# Designing an antibody Fv against acyl carrier protein

The starting design is an antibody Fv set against the acidic helices and neighbouring loops of acyl carrier protein from Thermosynechococcus vestitus. All structures and binding outcomes here are computed, not measured.

Target: MNQSEILEKVKAIVADQLSVDPEKVVPEASFAEDLNADSLDSVELIMALEEEFGVEIPDEEAEKLKTVQDVLDFINNKVAA

Starting design: VH: EVQLQQSGPELVKPGASVKMSCKASGYPSTSFKIHWVKQKPGQGLEWIGYIKFLKDDIKYNEKFKGKATLTSDKSSSTAYMELSSLTSEDSAVYYCARLFVNHYWGQGTLVTVSA VL: DIVMTQSPATLSVTPGDRVSLSCRASQSLVIYVHWYRQKSHESPRLLIKYNSLLLSGIPSRFSGSGSGSDFTLSINSVEPEDVGVYYCQNIKSLEQTFGSGTKLEIK

Backbone model:
Amino acid sequence: MNQSEILEKVKAIVADQLSVDPEKVVPEASFAEDLNADSLDSVELIMALEEEFGVEIPDEEAEKLKTVQDVLDFINNKVAA
Amino acid sequence: EVQLQQSGPELVKPGASVKMSCKASGYPSTSFKIHWVKQKPGQGLEWIGYIKFLKDDIKYNEKFKGKATLTSDKSSSTAYMELSSLTSEDSAVYYCARLFVNHYWGQGTLVTVSA
Amino acid sequence: DIVMTQSPATLSVTPGDRVSLSCRASQSLVIYVHWYRQKSHESPRLLIKYNSLLLSGIPSRFSGSGSGSDFTLSINSVEPEDVGVYYCQNIKSLEQTFGSGTKLEIK
Repeated sequence: MNQSEILEKVKAIVADQLSVDPEKVVPEASFAEDLNADSLDSVELIMALEEEFGVEIPDEEAEKLKTVQDVLDFINNKVAA
Repeated sequence: EVQLQQSGPELVKPGASVKMSCKASGYPSTSFKIHWVKQKPGQGLEWIGYIKFLKDDIKYNEKFKGKATLTSDKSSSTAYMELSSLTSEDSAVYYCARLFVNHYWGQGTLVTVSA
Repeated sequence: DIVMTQSPATLSVTPGDRVSLSCRASQSLVIYVHWYRQKSHESPRLLIKYNSLLLSGIPSRFSGSGSGSDFTLSINSVEPEDVGVYYCQNIKSLEQTFGSGTKLEIK
């Protein structure tokens, strides 16, 4: 899975879960501040990411994922390993 | 496992309203979207709209504004669709579905509008 | 509103044929298209996510291609079990509209 494919999947998942246009899901965007995610949205978002990428995201690591870039970095690290 | 259980078939008269249900089970969180889709006999799928539980996040296909009303009850994890001012054009199977990432469809609710 | 146009409406083929089903969107969807198959008396089943990503359990003879506003679902060698109606779906916008469908039949 290449970097461009990961980006497009993450954008699609975030946009669907938060009901925003995929084009507004940019790497620097904050889930809470820019995309209006709350704690329930965050739970659904983490579950969707785990299923789509076949990864496990423990609660401690999930709390560190504040921006789209944080998610991209996490996924890239997991699939590279 | 997630299951979407829809209410049973409805036989209704023109001009009446009908309200059908879609109960989600195996999913304790209520922060997800339930989509509704119409399929007339022998015809294709037509997206009606979605509702996201616990949020005033509802979107309608423009064609169905004024025809369909989507509501939900978080305590029972049930989504509802009401169709008003029924005509024979409303006779169809109506599906509820979770369409993204987790792809689950209800079994459909048959609505027959007959004089 | 994004209109999804599928062609042909019906496709009759012989087992082993390679087939291609067309889906055109009224706006660019980039890759934000899903593909479904609906068999008689069943709910639709998702086959392909994001234009080209095959779901687990779907035979490798299925593939998706295209980008922008033109998308294609291909079946490399049709099997009798592939009979059904195939739908493309816009997933770029909150309005997740479907195409009109292509019915695949075996001669």

Numbering runs sequentially along each chain, and binder residues are marked heavy or light. Heavy Lys33, Lys52, Lys55 and Arg98 form salt bridges with target Asp16, Asp38, Asp41 and Glu44. Heavy CDR-H3 lies against target Ala12, Ile13 and Ala48, while the light chain covers target Glu8, Lys9 and Ala12. Each variant is compared with the parent, the best design up to that point.

## Variant 1

Problem: Say whether heavy p.Phe100Trp with light p.Tyr50Thr raises predicted binding.

Solution: It doesn't; it lowers it. In the parent, both rings rest on target Ala12, and heavy Phe100 also meets target Ile13 and Asp16. Tryptophan may crowd this surface or threonine leave it uncovered, but the variant has no reliable pose to inspect.

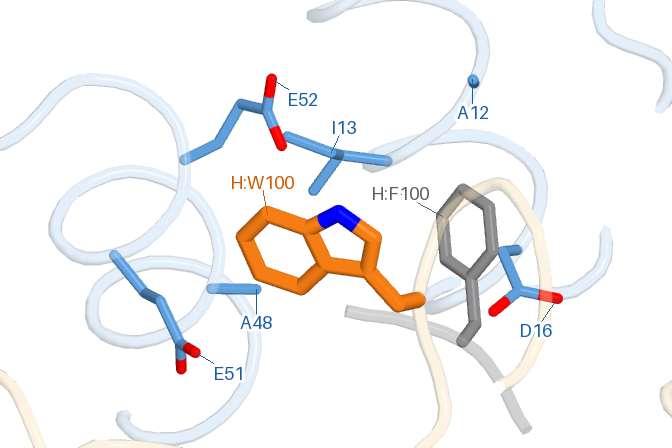
Heavy p.Phe100Trp near target Ala12, Ile13 and Asp16, with the old side chain gray, the new one orange and target residues blue. The close-ups each come from a single predicted structure, whose polar contacts are dashed; the description keeps to bonds found in a majority of the models.

## Variant 2

Problem: Would heavy p.Val101Pro with light p.Val30Ser help or hurt the modelled interaction?

Solution: Neither, really. Heavy Pro101 keeps valine's contact with target Ala48 but loses Glu51. Light Ser30 only grazes target Glu8, where valine had no consistent contact. The parent stays.

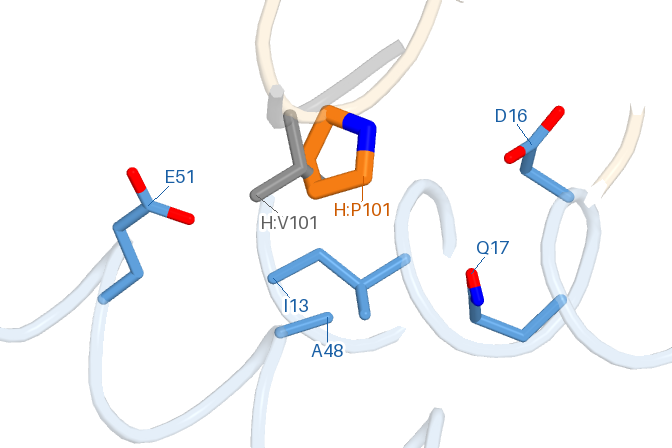
Heavy p.Val101Pro near target Ala48 and Glu51.

## Variant 3

Problem: Consider heavy p.Ser31Arg with light p.Tyr32Trp. Does the pair raise, lower or preserve predicted binding?

Solution: Preserves it, roughly. Heavy Arg31 replaces a hydrogen bond to target Asp41 with salt bridges to Asp38 and Asp41. Light Trp32 extends its packing to target Lys11. However, heavy Arg98 loses target Glu44 and light Gln96 loses target Asp16, perhaps cancelling the gains. Neither edit is kept.

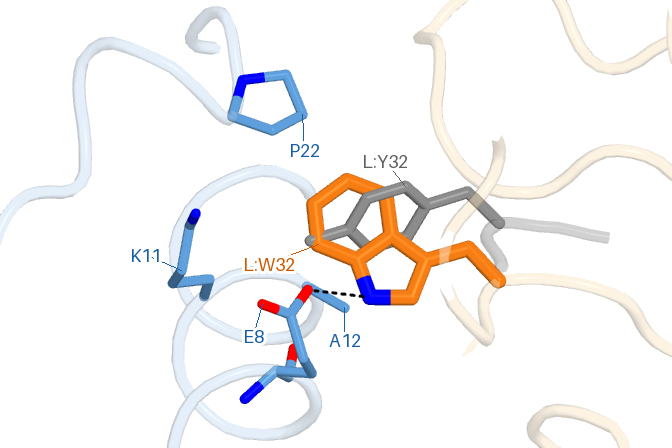
Light p.Tyr32Trp beside target Glu8, Lys11, Ala12 and Pro22.

## Variant 4

Problem: If the parent acquires heavy p.Phe100Ile and p.Asn102Gly, which way would predicted binding move?

Solution: Upward, most likely. Heavy Ile100 retains only target Asp16 from the ring's contacts. Heavy Gly102 trades a hydrogen bond to target Glu51 for one from its backbone to target Glu52. Smaller residues may let CDR-H3 settle better, despite salt bridges lost elsewhere. Both edits carry forward, their contributions unseparated.

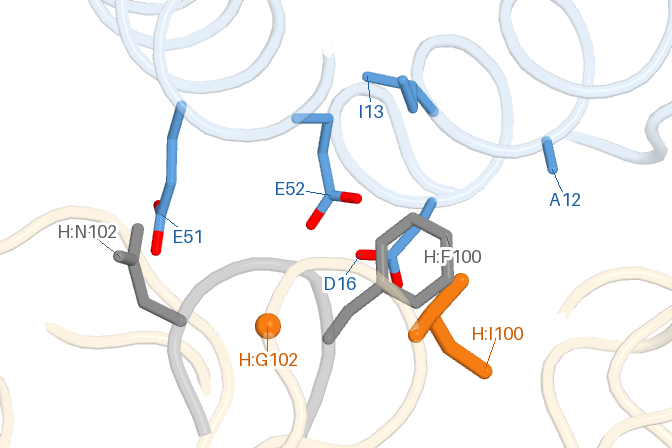
Heavy p.Phe100Ile and p.Asn102Gly near target Asp16, Glu51 and Glu52.

## Variant 5

Problem: Does the variant with heavy p.Tyr50Ser and p.Lys52Asn enhance predicted binding?

Solution: No, it reduces it sharply, leaving no dependable pose. Heavy Tyr50 only brushed target Ser19, but heavy Lys52 bonded to the target's Gln17 backbone and paired with Glu44. Short, neutral asparagine cannot form that salt bridge, though removing the ring may also matter.

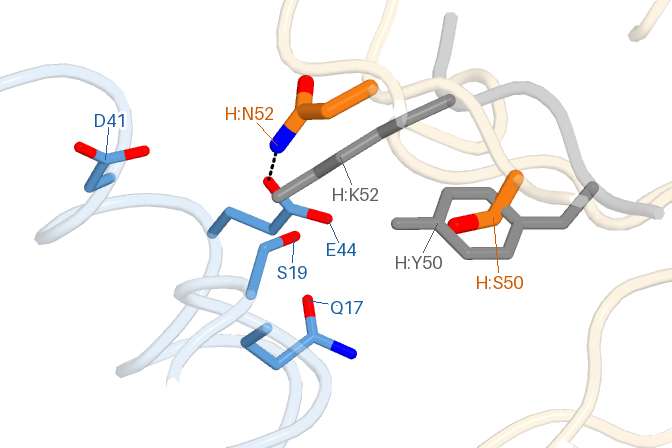
Heavy p.Tyr50Ser and p.Lys52Asn near target Gln17, Ser19 and Glu44.

## Variant 6

Problem: Say whether heavy p.Tyr27Phe with light p.Leu94Pro raises predicted binding.

Solution: It doesn't; binding is about flat. Heavy Tyr27 was by now hardly engaged, and phenylalanine makes no lasting contact. Light Pro94 gives up leucine's packing on target Ser19, possibly offset by a new salt bridge from light Lys92 to target Asp21. The parent stays.

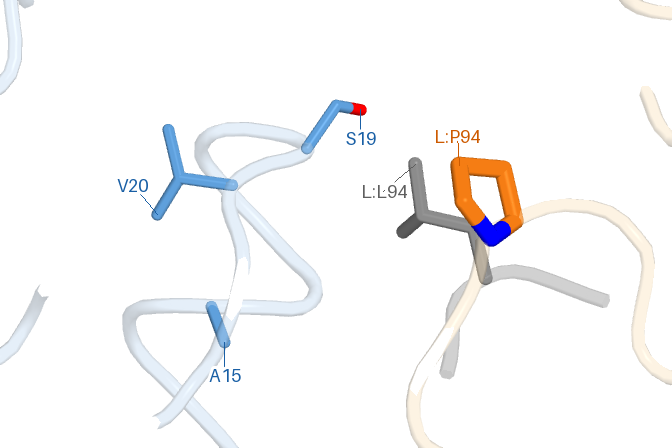
Light p.Leu94Pro near target Ala15, Ser19 and Val20.

## Variant 7

Problem: Would heavy p.Lys55Ser with light p.Tyr50Asp help or hurt the modelled interaction?

Solution: Hurt. The edits remove a lysine bridging target Asp38 and Asp41 and a ring resting on target Lys9 and Ala12. Both also make the binder more negative, plausibly unwelcome on an acidic target. No trustworthy pose emerges.

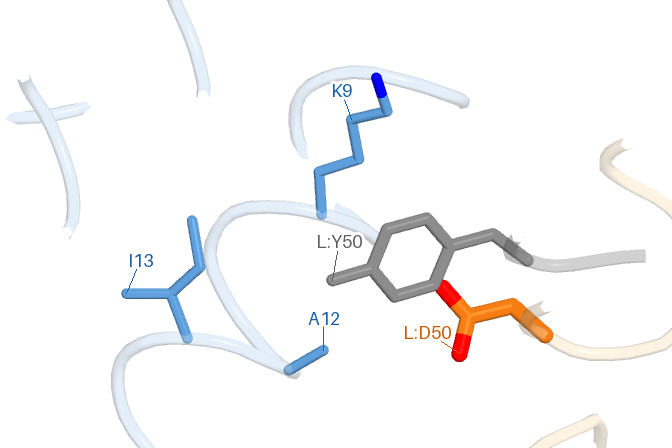
Light p.Tyr50Asp near target Lys9, Ala12 and Ile13.

## Variant 8

Problem: Consider light p.Ile31Leu with light p.Leu53Glu. Does the pair raise, lower or preserve predicted binding?

Solution: Raises it. Light Leu31 packs on target Glu5 as well as Glu8. In CDR-L2, light Glu53 replaces a barely engaged leucine and forms a salt bridge with target Lys9, while light Lys49 no longer sits close to that like charge. These gains apparently outweigh the new glutamate's nearness to target Glu52. Both edits join the parent.

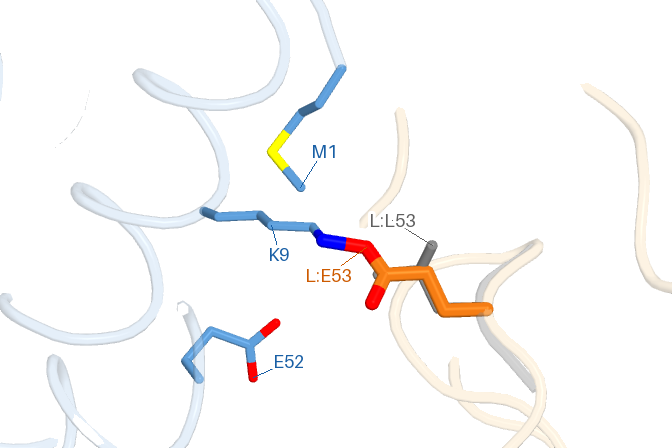
Light p.Leu53Glu near target Lys9 and Glu52, with the old binder laid onto the new pose.

## Variant 9

Problem: If the parent acquires heavy p.Tyr27Gly and p.Tyr104Ser, which way would predicted binding move?

Solution: Probably nowhere. Heavy Tyr27 had no stable contact and heavy Tyr104 merely skimmed target Glu51. Neither replacement engages the target, so these rings seem dispensable here. The parent is retained.

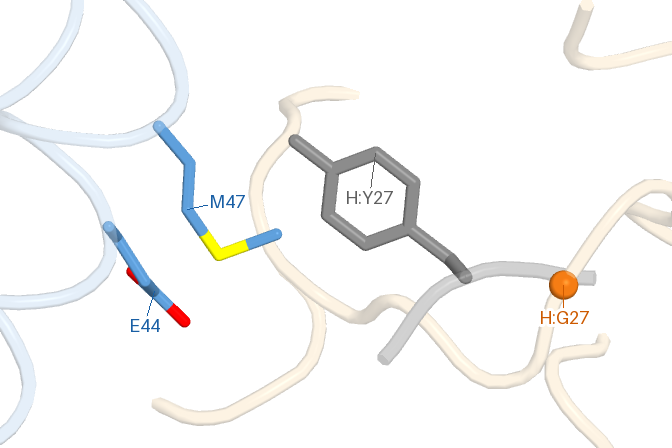
Heavy p.Tyr27Gly near target Glu44 and Met47.

## Variant 10

Problem: Does the variant with heavy p.Ile100Pro and light p.Tyr50Arg enhance predicted binding?

Solution: No, it reduces it greatly, and the pose becomes uncertain. Heavy Ile100 packed on target Asp16, and light Tyr50 on target Lys9 and Glu52. Proline could distort CDR-H3, and arginine could be repelled by target Lys9.

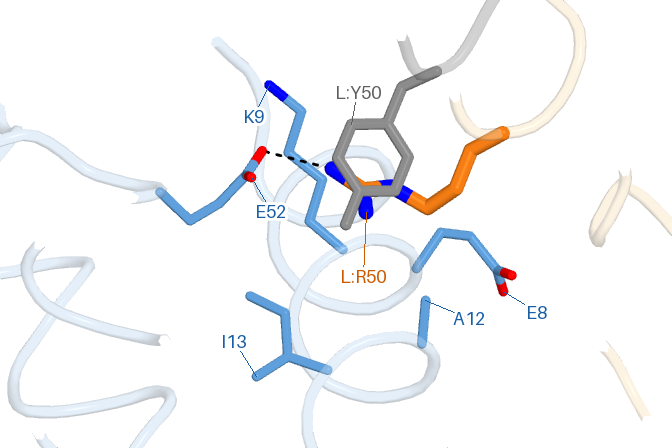
Light p.Tyr50Arg near target Lys9, Ala12 and Glu52.

## Variant 11

Problem: Say whether heavy p.Phe32Tyr with light p.Lys92Tyr raises predicted binding.

Solution: It does. The added hydroxyl lets heavy position 32, previously unengaged, hydrogen-bond to target Glu51. Light Tyr92 lays its ring on target Pro22, which lysine scarcely reached. Heavy Lys52 and Arg98 also gain salt bridges to target Glu44 and Glu51, respectively. Either edit could be responsible, and both are kept.

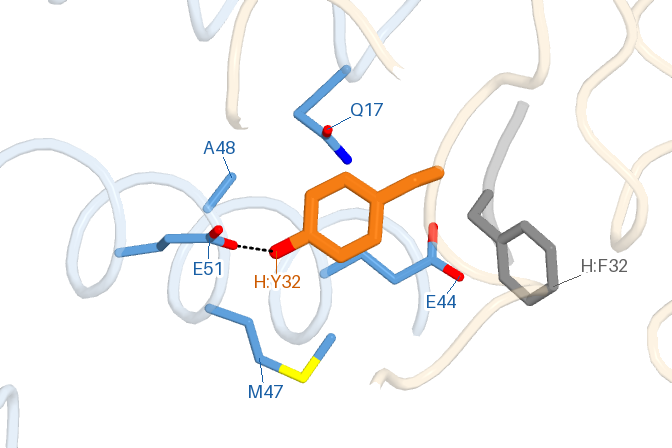
Heavy p.Phe32Tyr near target Met47, Ala48 and Glu51.

## Variant 12

Problem: Would heavy p.Ser31Lys with heavy p.Lys33Ile help or hurt the modelled interaction?

Solution: Hurt, badly. Heavy Lys33 held target Asp16 by a salt bridge and a backbone hydrogen bond, and also bonded to target Ser19; isoleucine offers only packing. Heavy Lys31 loses serine's hydrogen bonds to target Gln17 and Glu44. Since arginine at heavy 31 was tolerated in an earlier pair, heavy 33 is the likelier cause.

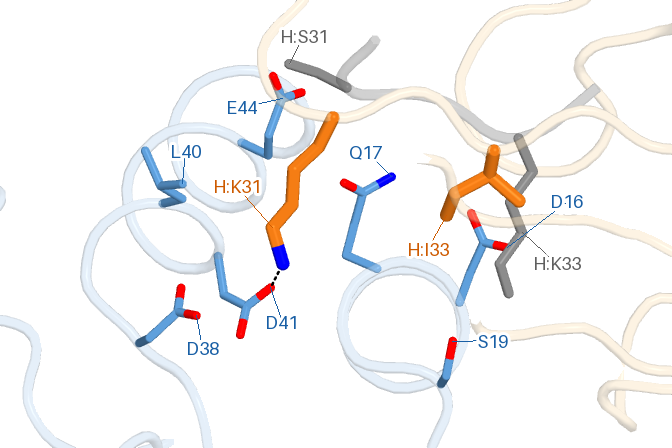
Heavy p.Ser31Lys and p.Lys33Ile near target Asp16, Gln17, Ser19 and Glu44.

## Variant 13

Problem: Consider light p.Leu31Gly with light p.Tyr50Phe. Does the pair raise, lower or preserve predicted binding?

Solution: Lowers it. Glycine abandons target Glu5 and Glu8, and neighbouring light Tyr32 loses its hydrogen bonds to target Glu8. Light Phe50 still packs on target Lys9 and adds Glu52, which points tentatively to the missing leucine.

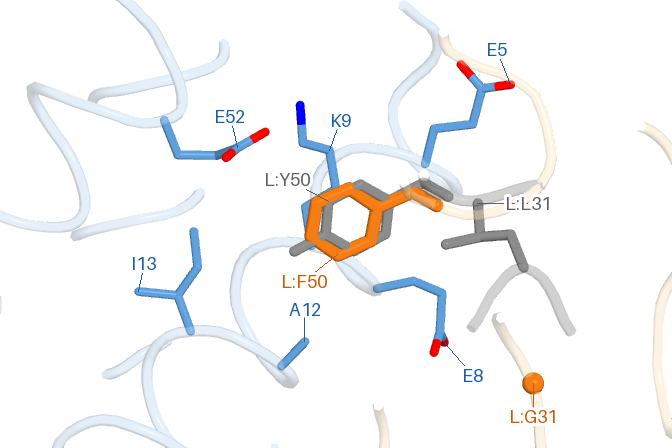
Light p.Leu31Gly and p.Tyr50Phe near target Glu5, Glu8, Lys9 and Glu52.

## Variant 14

Problem: If the parent acquires light p.Val30Ser and p.Leu31Ile, which way would predicted binding move?

Solution: Downward, most likely. Light Ser30 swaps packing on target Glu8 for a hydrogen bond, light Ile31 no longer reaches target Glu5, and heavy Arg98 loses target Glu51. As with variants 8 and 13, leucine seems to suit light 31, though it is never tested alone.

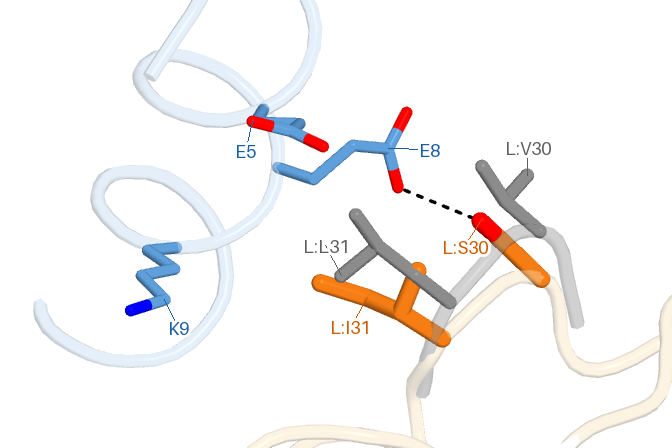
Light p.Val30Ser and p.Leu31Ile near target Glu5 and Glu8.

## Variant 15

Problem: Does the variant with heavy p.Val101Pro and light p.Glu95Ser enhance predicted binding?

Solution: No, it reduces it. Heavy Pro101 keeps target Ala48 and Glu51 but loses Ile13. Light position 95 makes no steady contact either way. Valine did not pack on target Ile13 in variant 2, which may explain why proline was tolerated there.

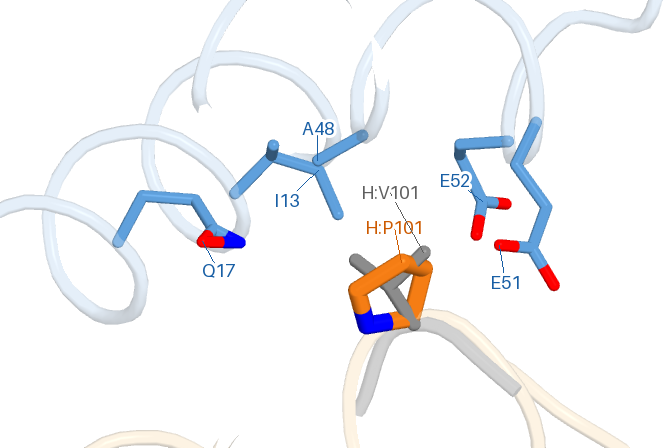
Heavy p.Val101Pro near target Ile13, Ala48 and Glu51.

## The final design

Variant 11 is the best overall, with a confidently modelled interface and far better predicted binding than the start. It carries heavy p.Phe32Tyr, p.Phe100Ile and p.Asn102Gly, and light p.Ile31Leu, p.Leu53Glu and p.Lys92Tyr.

Final design: VH: EVQLQQSGPELVKPGASVKMSCKASGYPSTSYKIHWVKQKPGQGLEWIGYIKFLKDDIKYNEKFKGKATLTSDKSSSTAYMELSSLTSEDSAVYYCARLIVGHYWGQGTLVTVSA VL: DIVMTQSPATLSVTPGDRVSLSCRASQSLVLYVHWYRQKSHESPRLLIKYNSELLSGIPSRFSGSGSGSDFTLSINSVEPEDVGVYYCQNIYSLEQTFGSGTKLEIK

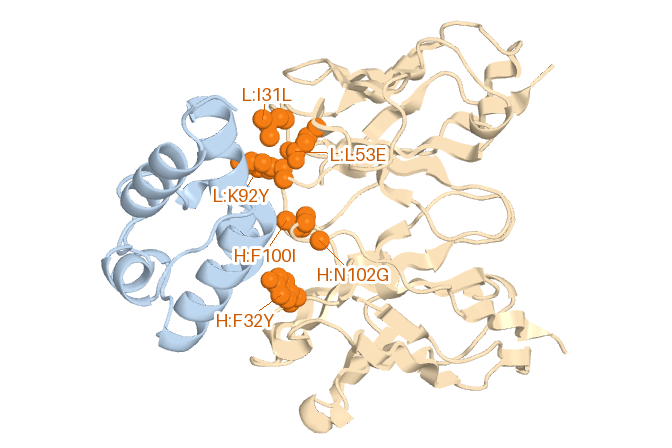
The final complex, with the target pale blue, the binder pale orange and side chains that differ from the start as orange spheres.

## What this target wants

The predictions favor positive side chains aimed at the target's acids: heavy Lys33 at Asp16, heavy Lys52 at Glu44, heavy Lys55 at Asp38 and Asp41, and heavy Arg98 at Glu51, which also accepts heavy Tyr32's hydroxyl. The exception is target Lys9, which suits a glutamate at light 53.

For packing, they favor compact Ile100 and Val101 with Gly102 in the heavy chain, light Leu31 against target Glu5 and Glu8, and tyrosines at light 50 and 92 against target Lys9 and Pro22.

They disfavor removing those lysines, shrinking or charging light 50, and placing tryptophan or proline at heavy 100. Because every edit came in a pair, each single-position preference remains an inference.